Building a binder for the T9SS type A sorting domain-containing protein: a worked tutorial

The surface to be covered is a mostly greasy patch on a sheet of strands, ringed by charged and polar residues, with flexible loops along its edges. It belongs to the T9SS type A sorting domain-containing protein from Candidatus Poseidoniales. The binder is a 94-residue minibinder built from helices.

Every structure and every verdict below comes from computation; nothing here was measured in a laboratory.

Target sequence: MQNTNYLNILENEDHTPSEYSLLPAYPNPFNGLVNIPFAVPYQTNSKIIIFNVIGQKVNEISIEHFGTGKHTINWNGENELGHDVGSGIYFAQLDIEGARDFQKLVYLK

Starting binder: EITVIANMLDDVVAKGGSPRSVQKMQNLLLSALQDLPSPQEALAVAKVIRKLFRSYVKRFRKRESDPKADKAFAAIERFLNKAISKLEEAIAAQ

Computed backbone of the complex, before any changes:
């Protein structure tokens, strides 16, 4: 969707992302695979990190190859060794150039 | 160690301790605690989070003097203390 430029005097550009963000994950709760949508204003080195509810890292997923726009990656409830982390509450963290955003994930296998 | 709690607090500090950034962290933590299976498990997790929060604040204050950050930290500590108190009351009422 494109806004006309003649009204940009208010700097309303909601049609393209102006910053990195995480969008609501789905399904949430999930039992096998969760989709984690995100928005990037430009391509750069970046990742999504998964933490358990007490804050320990369990996995990370590179997103450095995505360009401007909205995209989706998924997570299957496994740690970096390919082992199931178990049912519980997790956080997804988008981390790029010091900017951060967070979403809660509910894993009910 | 680096935890997601420390990363959330770094984000609050980077945003100048704004009420919006504080409320976003509080809402995320509250949502996580509400979805745990029992008030006993939620209490255990909340106490771990509070310990990590206090450790972060102690380290932060050794490096910096920042009244906006201190105001945000006070709000987050009040939230954690209130959540723990409510969970203790819920357990006691069982």
């Amino acid at each position: 969707m494109q806004n006309t430029n003649y009204l940009n005097i208010l700097e309303n550009e909601d049609h393209t992302p102006s910053e990195y963000s995480l969008l609501p994950a789905y399904p949430n709760p999930f039992n096998g695979l969760v989709n984690i949508p995100f928005a990037v204003p430009y391509q750069t080195n970046s990742k999504i990190i998964i933490f358990n509810v007490i804050g320990q890292k369990v996995n990370e997923i590179s997103i450095e190859h995505f360009g401007t726009g909205k995209h989706t990656i998924n997570w299957n409830g496994e740690n970096e060794l390919g082992h199931d982390v178990g049912s519980g509450i997790y956080f997804a963290q988008l981390d790029i150039e010091g900017a951060r955003d967070f979403q809660k994930l509910v894993y009910l296998k | 160690e680096i935890t997601v709690i420390a990363n959330m607090l770094d984000d609050v500090v980077a945003k100048g301790g704004s009420p919006r950034s504080v409320q976003k962290m509080q809402n995320l933590l509250l949502s996580a605690l509400q979805d745990l299976p029992s008030p006993q498990e939620a209490l255990a997790v909340a106490k771990v989070i509070r310990k990590l929060f206090r450790s972060y604040v102690k380290r932060f204050r050794k490096r910096e003097s920042d009244p906006k950050a201190d105001k945000a930290f006070a709000a987050i500590e009040r939230f954690l203390n209130k959540a723990i108190s409510k969970l203790e009351e819920a357990i006691a009422a069982q």

On the target, Phe91, Phe102 and Ile89 form the greasy centre. Arg100, Asp101 and Lys104 supply charge close by, and Val53, Ile54 and Gly55 form a neighbouring loop. In the starting model, the binder's first helix places Val4, Asn7 and Met8 on this surface. Its second helix adds Lys24, Leu28, Ser31, Ala32 and Asp35, followed by Leu36 in a loop. Val45 and Val48, on the third helix, cover the target's Val53 and Ile54. Each round tests one or two mutations on the best design so far.

Problem: Would aspartate 11 to glutamate, made together with serine 31 to aspartate, likely compromise the hold of the binder on the target?

Solution: Yes, likely compromising it, so the starting design stays in place. Glu11, on the first helix, gains packing on the target's Arg100. On the second helix, Ser31 used both backbone and side chain to hydrogen-bond Lys104; Asp31 keeps the backbone bond and adds a salt bridge. Binder Thr3 loses its packing on Gly55, but the contacts don't clearly explain the decline, and the mutations are not separated.

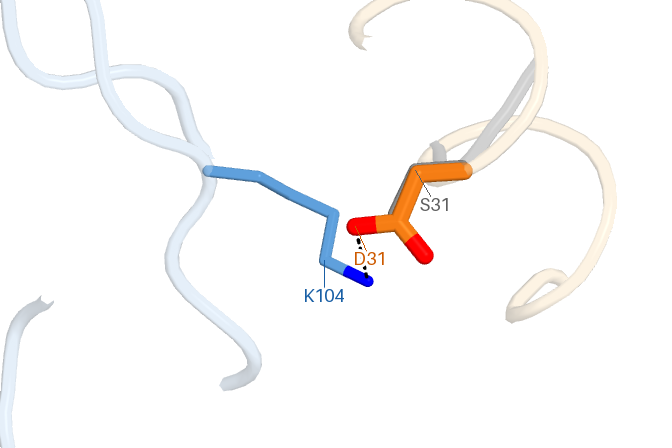
Serine 31 to aspartate beside the target's Lys104, with the old side chain in gray, the new one in orange and the target in blue. Only one of the repeated predictions is pictured each time, with dashes for its possible hydrogen bonds; some don't hold up in repeat predictions, and the text doesn't count them.

Problem: Does the variant with lysine 24 to phenylalanine and leucine 28 to glutamate retain less affinity for the target than the best design so far?

Solution: Yes, it is predicted to retain far less, and it is set aside. Lys24 had a salt bridge with the target's Asp101, while Leu28, one turn along the second helix, packed on Phe91, Phe102, Gln103 and Lys104. The variant has no reliably modelled pose, so its new contacts can't be read. A charged glutamate probably suits that greasy site badly, though this round doesn't isolate it.

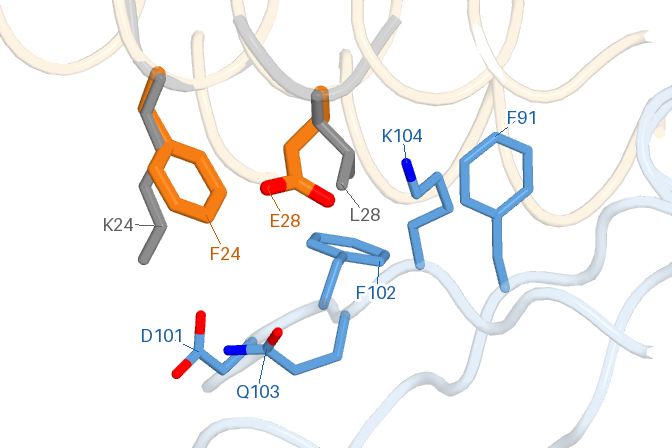
Lysine 24 to phenylalanine and leucine 28 to glutamate, laid onto the earlier design's pose, near target Phe91, Asp101, Phe102, Gln103 and Lys104.

Problem: What's the likely effect of leucine 36 to glutamine?

Solution: Likely a large loss in binding; the starting design remains the best so far. Leu36 sits in the loop after the second helix and packs on the target's Ile89. Gln36 makes only glancing contact with Ile89 and Val53, and binder Ser31 loses its backbone hydrogen bond to Lys104. A polar side chain is probably a poor partner for greasy isoleucine.

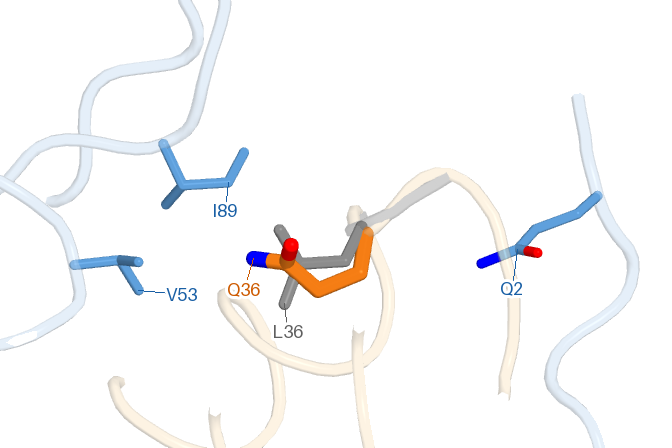
Leucine 36 to glutamine, with the old binder laid onto the new pose, near target Gln2, Val53 and Ile89.

Problem: Should I expect leucine 52 to glutamine to boost binding?

Solution: Yes, a boost is likely, and this mutation is carried forward. On the third helix, Leu52 only grazed the target's Ile54. The side chain of Gln52 hydrogen-bonds to the backbone of Ile54, a bond leucine can't make, which may account for the gain. Elsewhere, binder Asp10 picks up a salt bridge with Arg100.

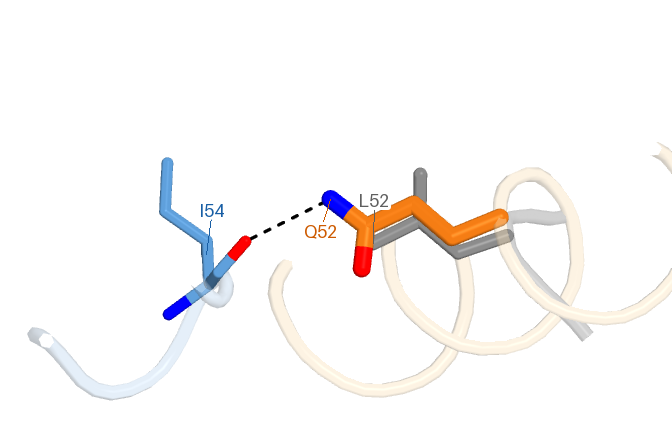
Leucine 52 to glutamine beside the target's Ile54.

Problem: Thinking about asparagine 7 to aspartate plus glutamine 52 back to leucine for the binder. Worth it?

Solution: Probably not; binding is predicted to fall, so Gln52 stays. Asp7, on the first helix, keeps Asn7's hydrogen bond to the target's Gln93 and its packing on Gln93, Arg100 and Phe102, and adds a salt bridge with Arg100. Leu52 gives up the bond to Ile54's backbone, which plausibly costs binding. Whether Asp7 helps or hurts is left open.

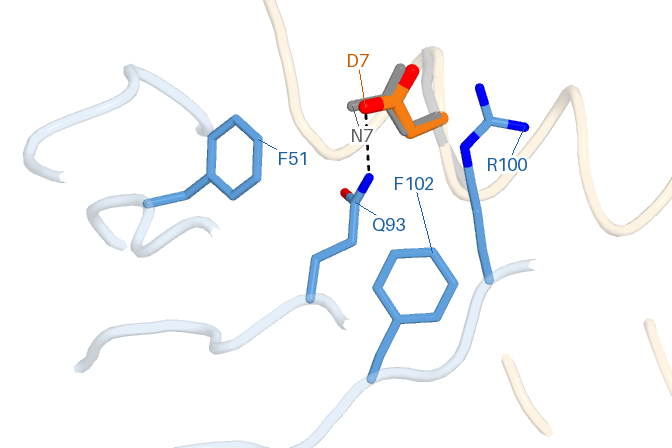
Asparagine 7 to aspartate near target Phe51, Gln93, Arg100 and Phe102.

Problem: Would aspartate 11 to alanine, combined with leucine 36 to glutamine, likely compromise the hold of the binder on the target?

Solution: Yes, likely compromising it severely; the design with Gln52 stays the best so far. Ala11 touches the target's Arg100 and Phe102 as lightly as Asp11 did. Gln36 again swaps packing on Ile89 for slight contact with Ile89 and Val53. Since that mutation was predicted to be very costly alone, it probably explains much of the loss here, while alanine 11's own effect stays unknown.

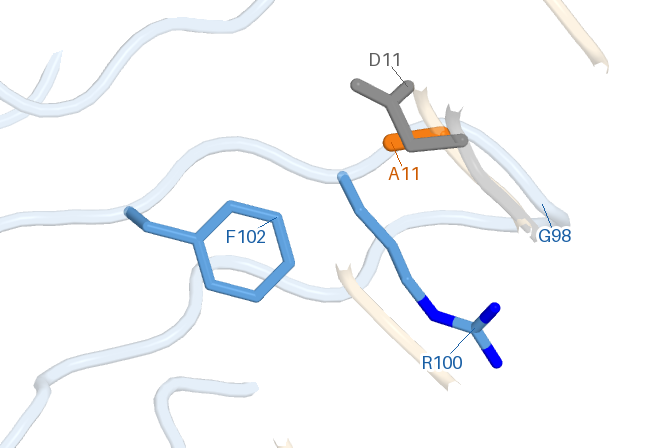
Aspartate 11 to alanine near target Gly98, Arg100 and Phe102.

Problem: Does the isoleucine 2 to histidine variant retain less affinity for the target than the best design so far?

Solution: No, it is predicted to retain about the same, and it isn't adopted. Residue 2 lies in the loop at the start of the binder. Both Ile2 and His2 make only faint contact with the target's Phe51 and Gly55, so there is probably little here to gain or lose.

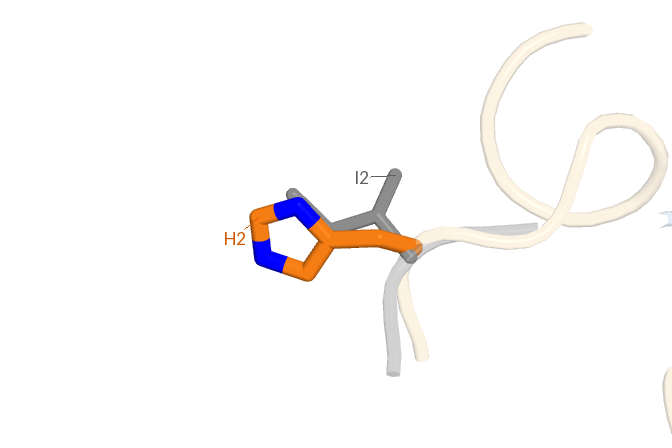
Isoleucine 2 to histidine, with no target residue close enough to be drawn.

Problem: What's the likely effect of lysine 24 to phenylalanine on its own?

Solution: Likely no real change, so Lys24 is kept. Phe24 gives up the salt bridge with the target's Asp101 and packs on Phe102 instead, where binder Asp11 now packs too. One kind of contact may simply pay for the other. The result also suggests that glutamate 28 did most of the damage when these two positions changed together.

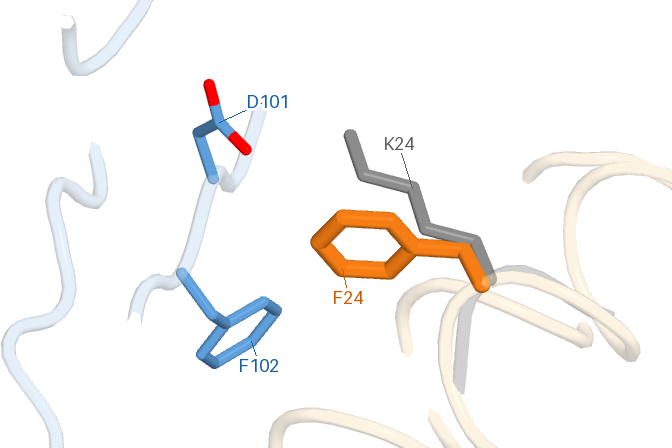
Lysine 24 to phenylalanine near target Asp101 and Phe102.

Problem: Should I expect methionine 8 to phenylalanine to boost binding?

Solution: No, expect a steep decline; Met8 stays. This first-helix residue packs on the target's Phe91 and Phe102, and Phe8 is modelled against the same pair. The list of contacts therefore doesn't explain the loss. One possibility is that the stiffer aromatic ring fits this crowded spot less well than flexible methionine.

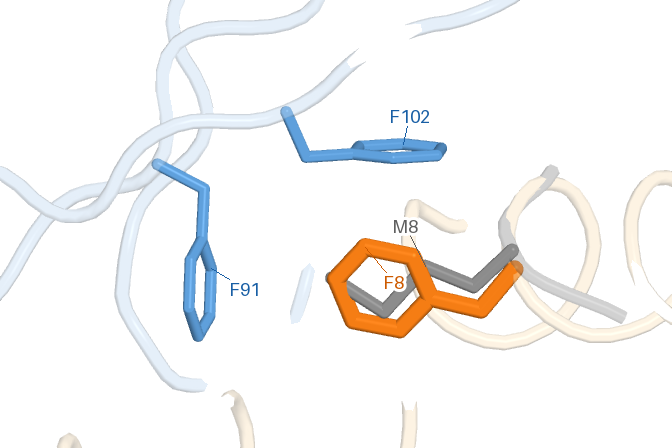
Methionine 8 to phenylalanine near target Phe91 and Phe102.

Problem: Thinking about lysine 24 to proline and isoleucine 49 to valine for the binder. Worth it?

Solution: Probably not; binding is predicted to fall sharply, and neither mutation is kept. The binder shifts on the target. Pro24 loses the salt bridge with Asp101, and Val49, on the third helix, loses a light touch on Val53. Binder Val4 also loses its backbone bond to and packing on Gly55, and Val48 its packing on Ile54. Proline tends to disrupt helices, a likely cause, though the pair isn't separated.

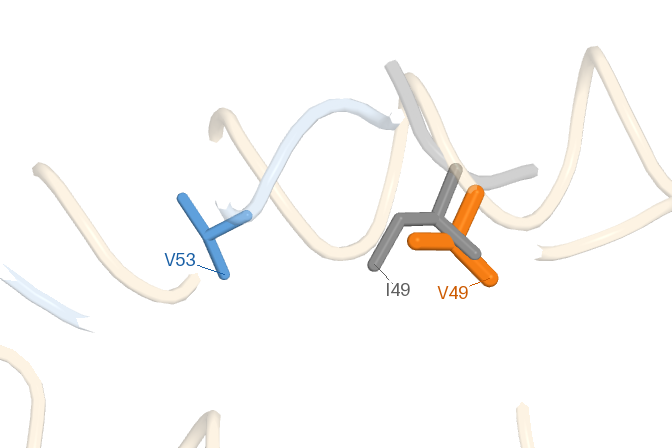
Isoleucine 49 to valine near the target's Val53.

Problem: Would asparagine 7 to glutamate, together with leucine 29 to glutamate, likely compromise the hold of the binder on the target?

Solution: Yes, likely compromising it badly; the best design so far is unchanged. Asn7 hydrogen-bonded to the target's Gln93 and packed on Gln93, Arg100 and Phe102, while Leu29, on the second helix, just brushed Phe91. The variant's pose is too uncertain to show what replaces these contacts. Two added negative charges, one near a greasy phenylalanine, may be to blame, but the shares can't be divided.

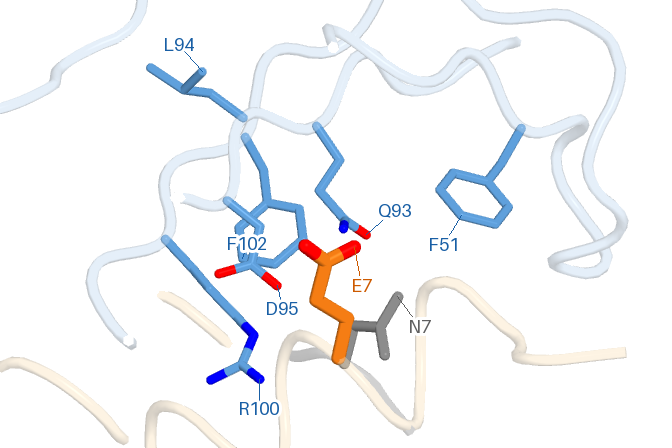
Asparagine 7 to glutamate, laid onto the earlier design's pose, near target Phe51, Gln93, Leu94, Asp95, Arg100 and Phe102.

Problem: Does the lysine 15 to tyrosine variant retain less affinity for the target than the best design so far?

Solution: Yes, it is predicted to retain less, so Lys15 stays. Late in the first helix, Lys15 had only a light touch on the target's Arg100, and Tyr15 has no lasting contact at all. So small a change at the interface doesn't really explain the loss.

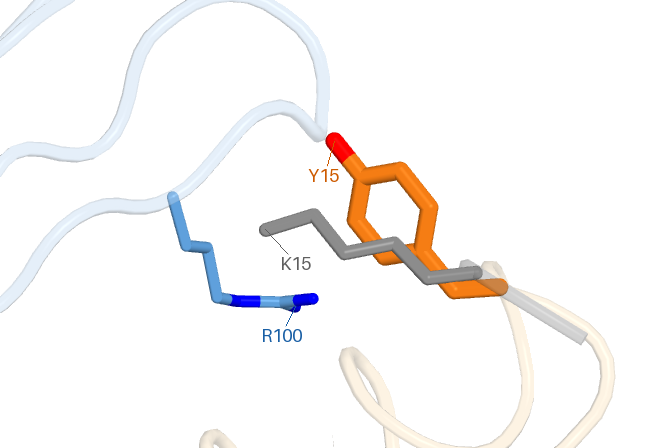
Lysine 15 to tyrosine near the target's Arg100.

Problem: What's the likely effect of leucine 28 to phenylalanine with valine 45 to asparagine?

Solution: Likely a large loss in binding, and both mutations are dropped. Leu28 packed on the target's Phe91, Phe102 and Lys104, and Val45 on Val53 and Ile54. No trustworthy pose emerges for the variant. Polar asparagine probably sits poorly against two greasy residues, and the larger ring at 28 may not fit, but the round can't say which matters more.

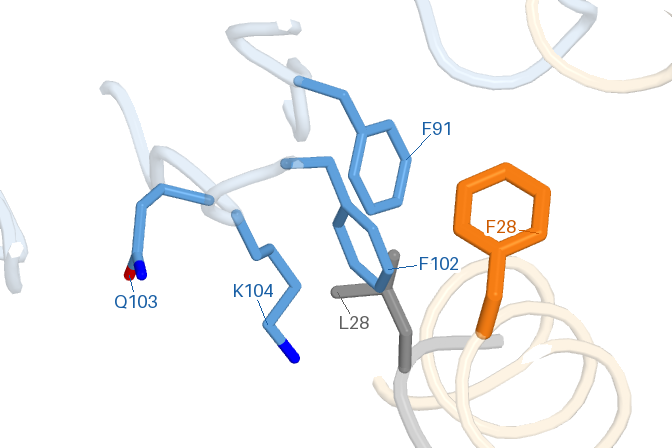
Leucine 28 to phenylalanine near target Phe91, Phe102, Gln103 and Lys104.

Problem: Should I expect leucine 28 to isoleucine plus glutamine 52 to arginine to boost binding?

Solution: No, expect a decline; Leu28 and Gln52 remain. Ile28 still packs on the target's Phe91 and Phe102, but trades Lys104 for Gln103. Arg52's side chain still hydrogen-bonds to the backbone of Ile54. With so much preserved, the contacts leave the loss unexplained, and neither mutation can be singled out.

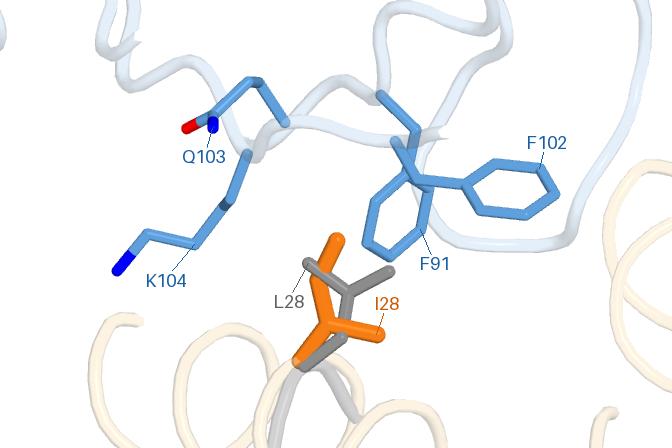
Leucine 28 to isoleucine, with the old binder laid onto the new pose, near target Phe91, Phe102, Gln103 and Lys104.

Problem: Thinking about aspartate 11 to glutamine and lysine 15 to leucine for the binder. Worth it?

Solution: Not for binding; no real change is expected, and the pair isn't carried forward. Gln11's side chain hydrogen-bonds to the backbone of the target's Arg100 and packs on that residue, where Asp11 only skimmed it. Leu15 loses Lys15's faint contact with Arg100. The extra bond apparently brings no net benefit, perhaps because this edge matters little.

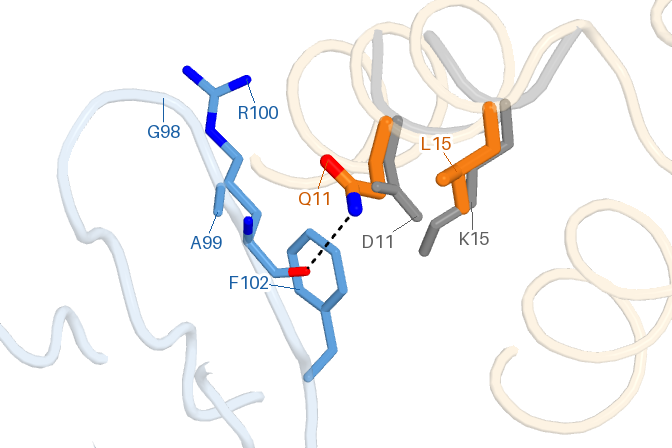
Aspartate 11 to glutamine and lysine 15 to leucine near target Gly98, Ala99, Arg100 and Phe102.

Problem: Would alanine 32 to glutamine, together with aspartate 35 to glutamine, likely compromise the hold of the binder on the target?

Solution: Yes, likely compromising it heavily; Ala32 and Asp35 stay. On the second helix, small Ala32 packed on the target's Phe91, and Asp35 packed on Ile89 while forming a salt bridge with Lys104. The variant's pose can't be relied on. Glutamine is bulkier than alanine and lacks aspartate's charge, so either change could plausibly hurt.

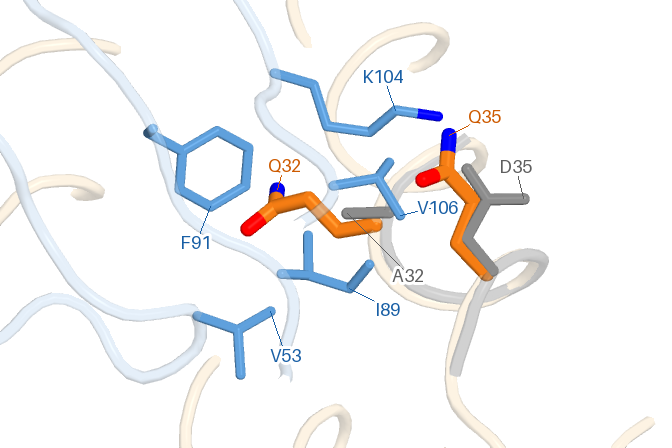
Alanine 32 and aspartate 35 to glutamine, laid onto the earlier design's pose, near target Val53, Ile89, Phe91, Lys104 and Val106.

Problem: Does the variant with lysine 24 to phenylalanine and isoleucine 49 to tryptophan retain less affinity for the target than the best design so far?

Solution: No, it is predicted to hold more, and both mutations are carried forward. Phe24 exchanges the salt bridge with Asp101 for packing on the target's His15 and Phe102. Ile49 barely met Val53; Trp49's side chain hydrogen-bonds to Val53's backbone, and its ring packs on Phe91. Binder Asp11 also packs on Phe102, and Gln34 bonds to Asn8. Phenylalanine 24 alone changed little, so Trp49 probably matters, though it isn't tested by itself.

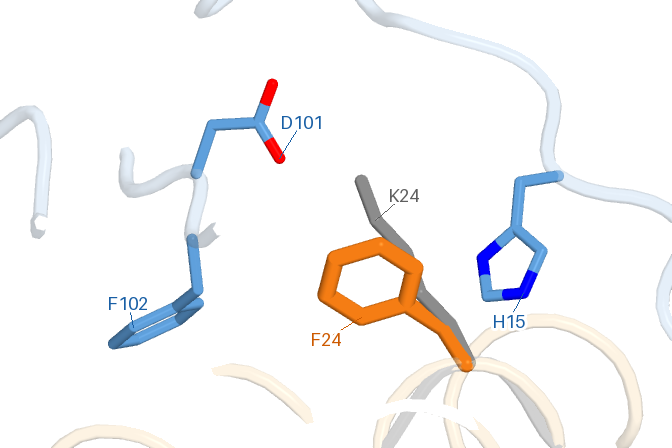
Lysine 24 to phenylalanine, with the old binder laid onto the new pose, near target His15, Asp101 and Phe102.

Problem: What's the likely effect of arginine 20 to glutamate?

Solution: Likely no real change, so Arg20 is kept. At the start of the second helix, Arg20 hydrogen-bonds to and packs on the target's Thr16. Glu20 makes no lasting contact, and binder Gln23 loses its bond to the backbone of Asn12. These loop contacts probably contribute little to the predicted hold.

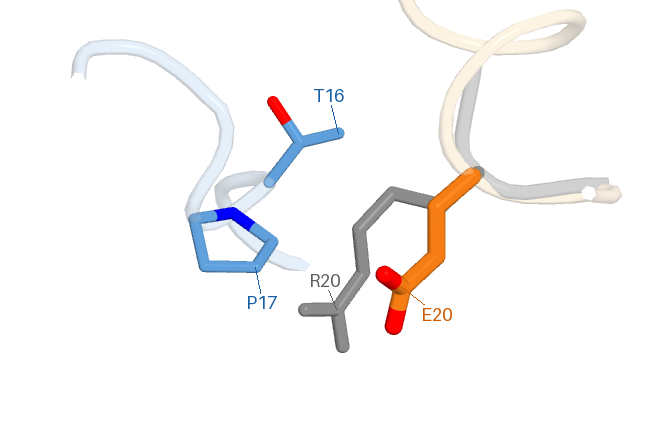
Arginine 20 to glutamate near target Thr16 and Pro17.

The best design overall is therefore the start plus three mutations: leucine 52 to glutamine, lysine 24 to phenylalanine and isoleucine 49 to tryptophan. It is predicted to bind far better than the starting binder.

Final binder: EITVIANMLDDVVAKGGSPRSVQFMQNLLLSALQDLPSPQEALAVAKVWRKQFRSYVKRFRKRESDPKADKAFAAIERFLNKAISKLEEAIAAQ

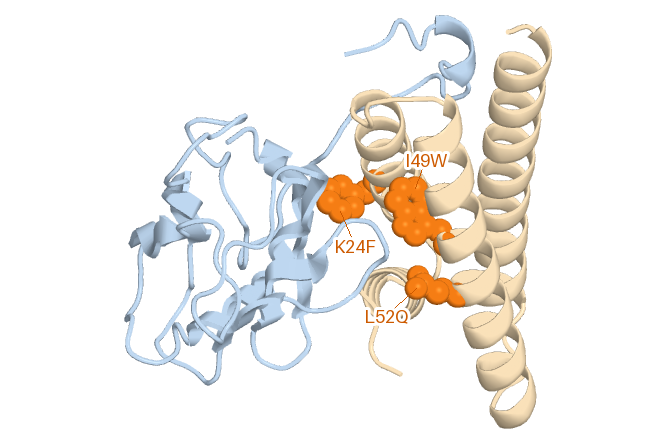
The whole final complex, with the target in pale blue, the binder in pale orange and the side chains that differ from the start as orange spheres.

What does this target want from a binder? The predictions favor a greasy core over the target's Phe91, Phe102 and Ile89. Binder positions 8, 28, 32 and 36 carry it, as methionine, leucine, alanine and leucine. Phenylalanine at 8 and glutamine at 36 are each predicted to be very costly. At 28, glutamate, phenylalanine and isoleucine all appear in weaker variants, but always beside a second mutation, so the preference for leucine is likely rather than proven. Small alanine at 32 and charged aspartate at 35, which pairs with Lys104, are best kept, although they were only tested together.

Beside the loop at Val53 and Ile54, the predictions favor side chains that reach the target's backbone. Glutamine at 52 does so and helps by itself. Tryptophan at 49 does so while also covering Phe91, though its gain came with phenylalanine 24. Valine at 45 suits the greasy side of this loop, and asparagine there belongs to a failed pair.

Nearer the charged rim, asparagine 7 is the safe choice, since aspartate and glutamate appear only in weaker pairs. Serine 31 likewise looks worth keeping, on equally shared evidence. Position 24 accepts lysine or phenylalanine, but proline is a poor bet within a helix. Positions 2 and 20 tolerate the changes tried, and position 11 tolerates glutamine alongside leucine 15. Position 15 is less forgiving of tyrosine, for reasons the contacts don't reveal.

Above all, avoid putting charged or polar groups against the greasy centre, and don't count contacts alone: several variants kept or gained them and were still predicted to bind less well.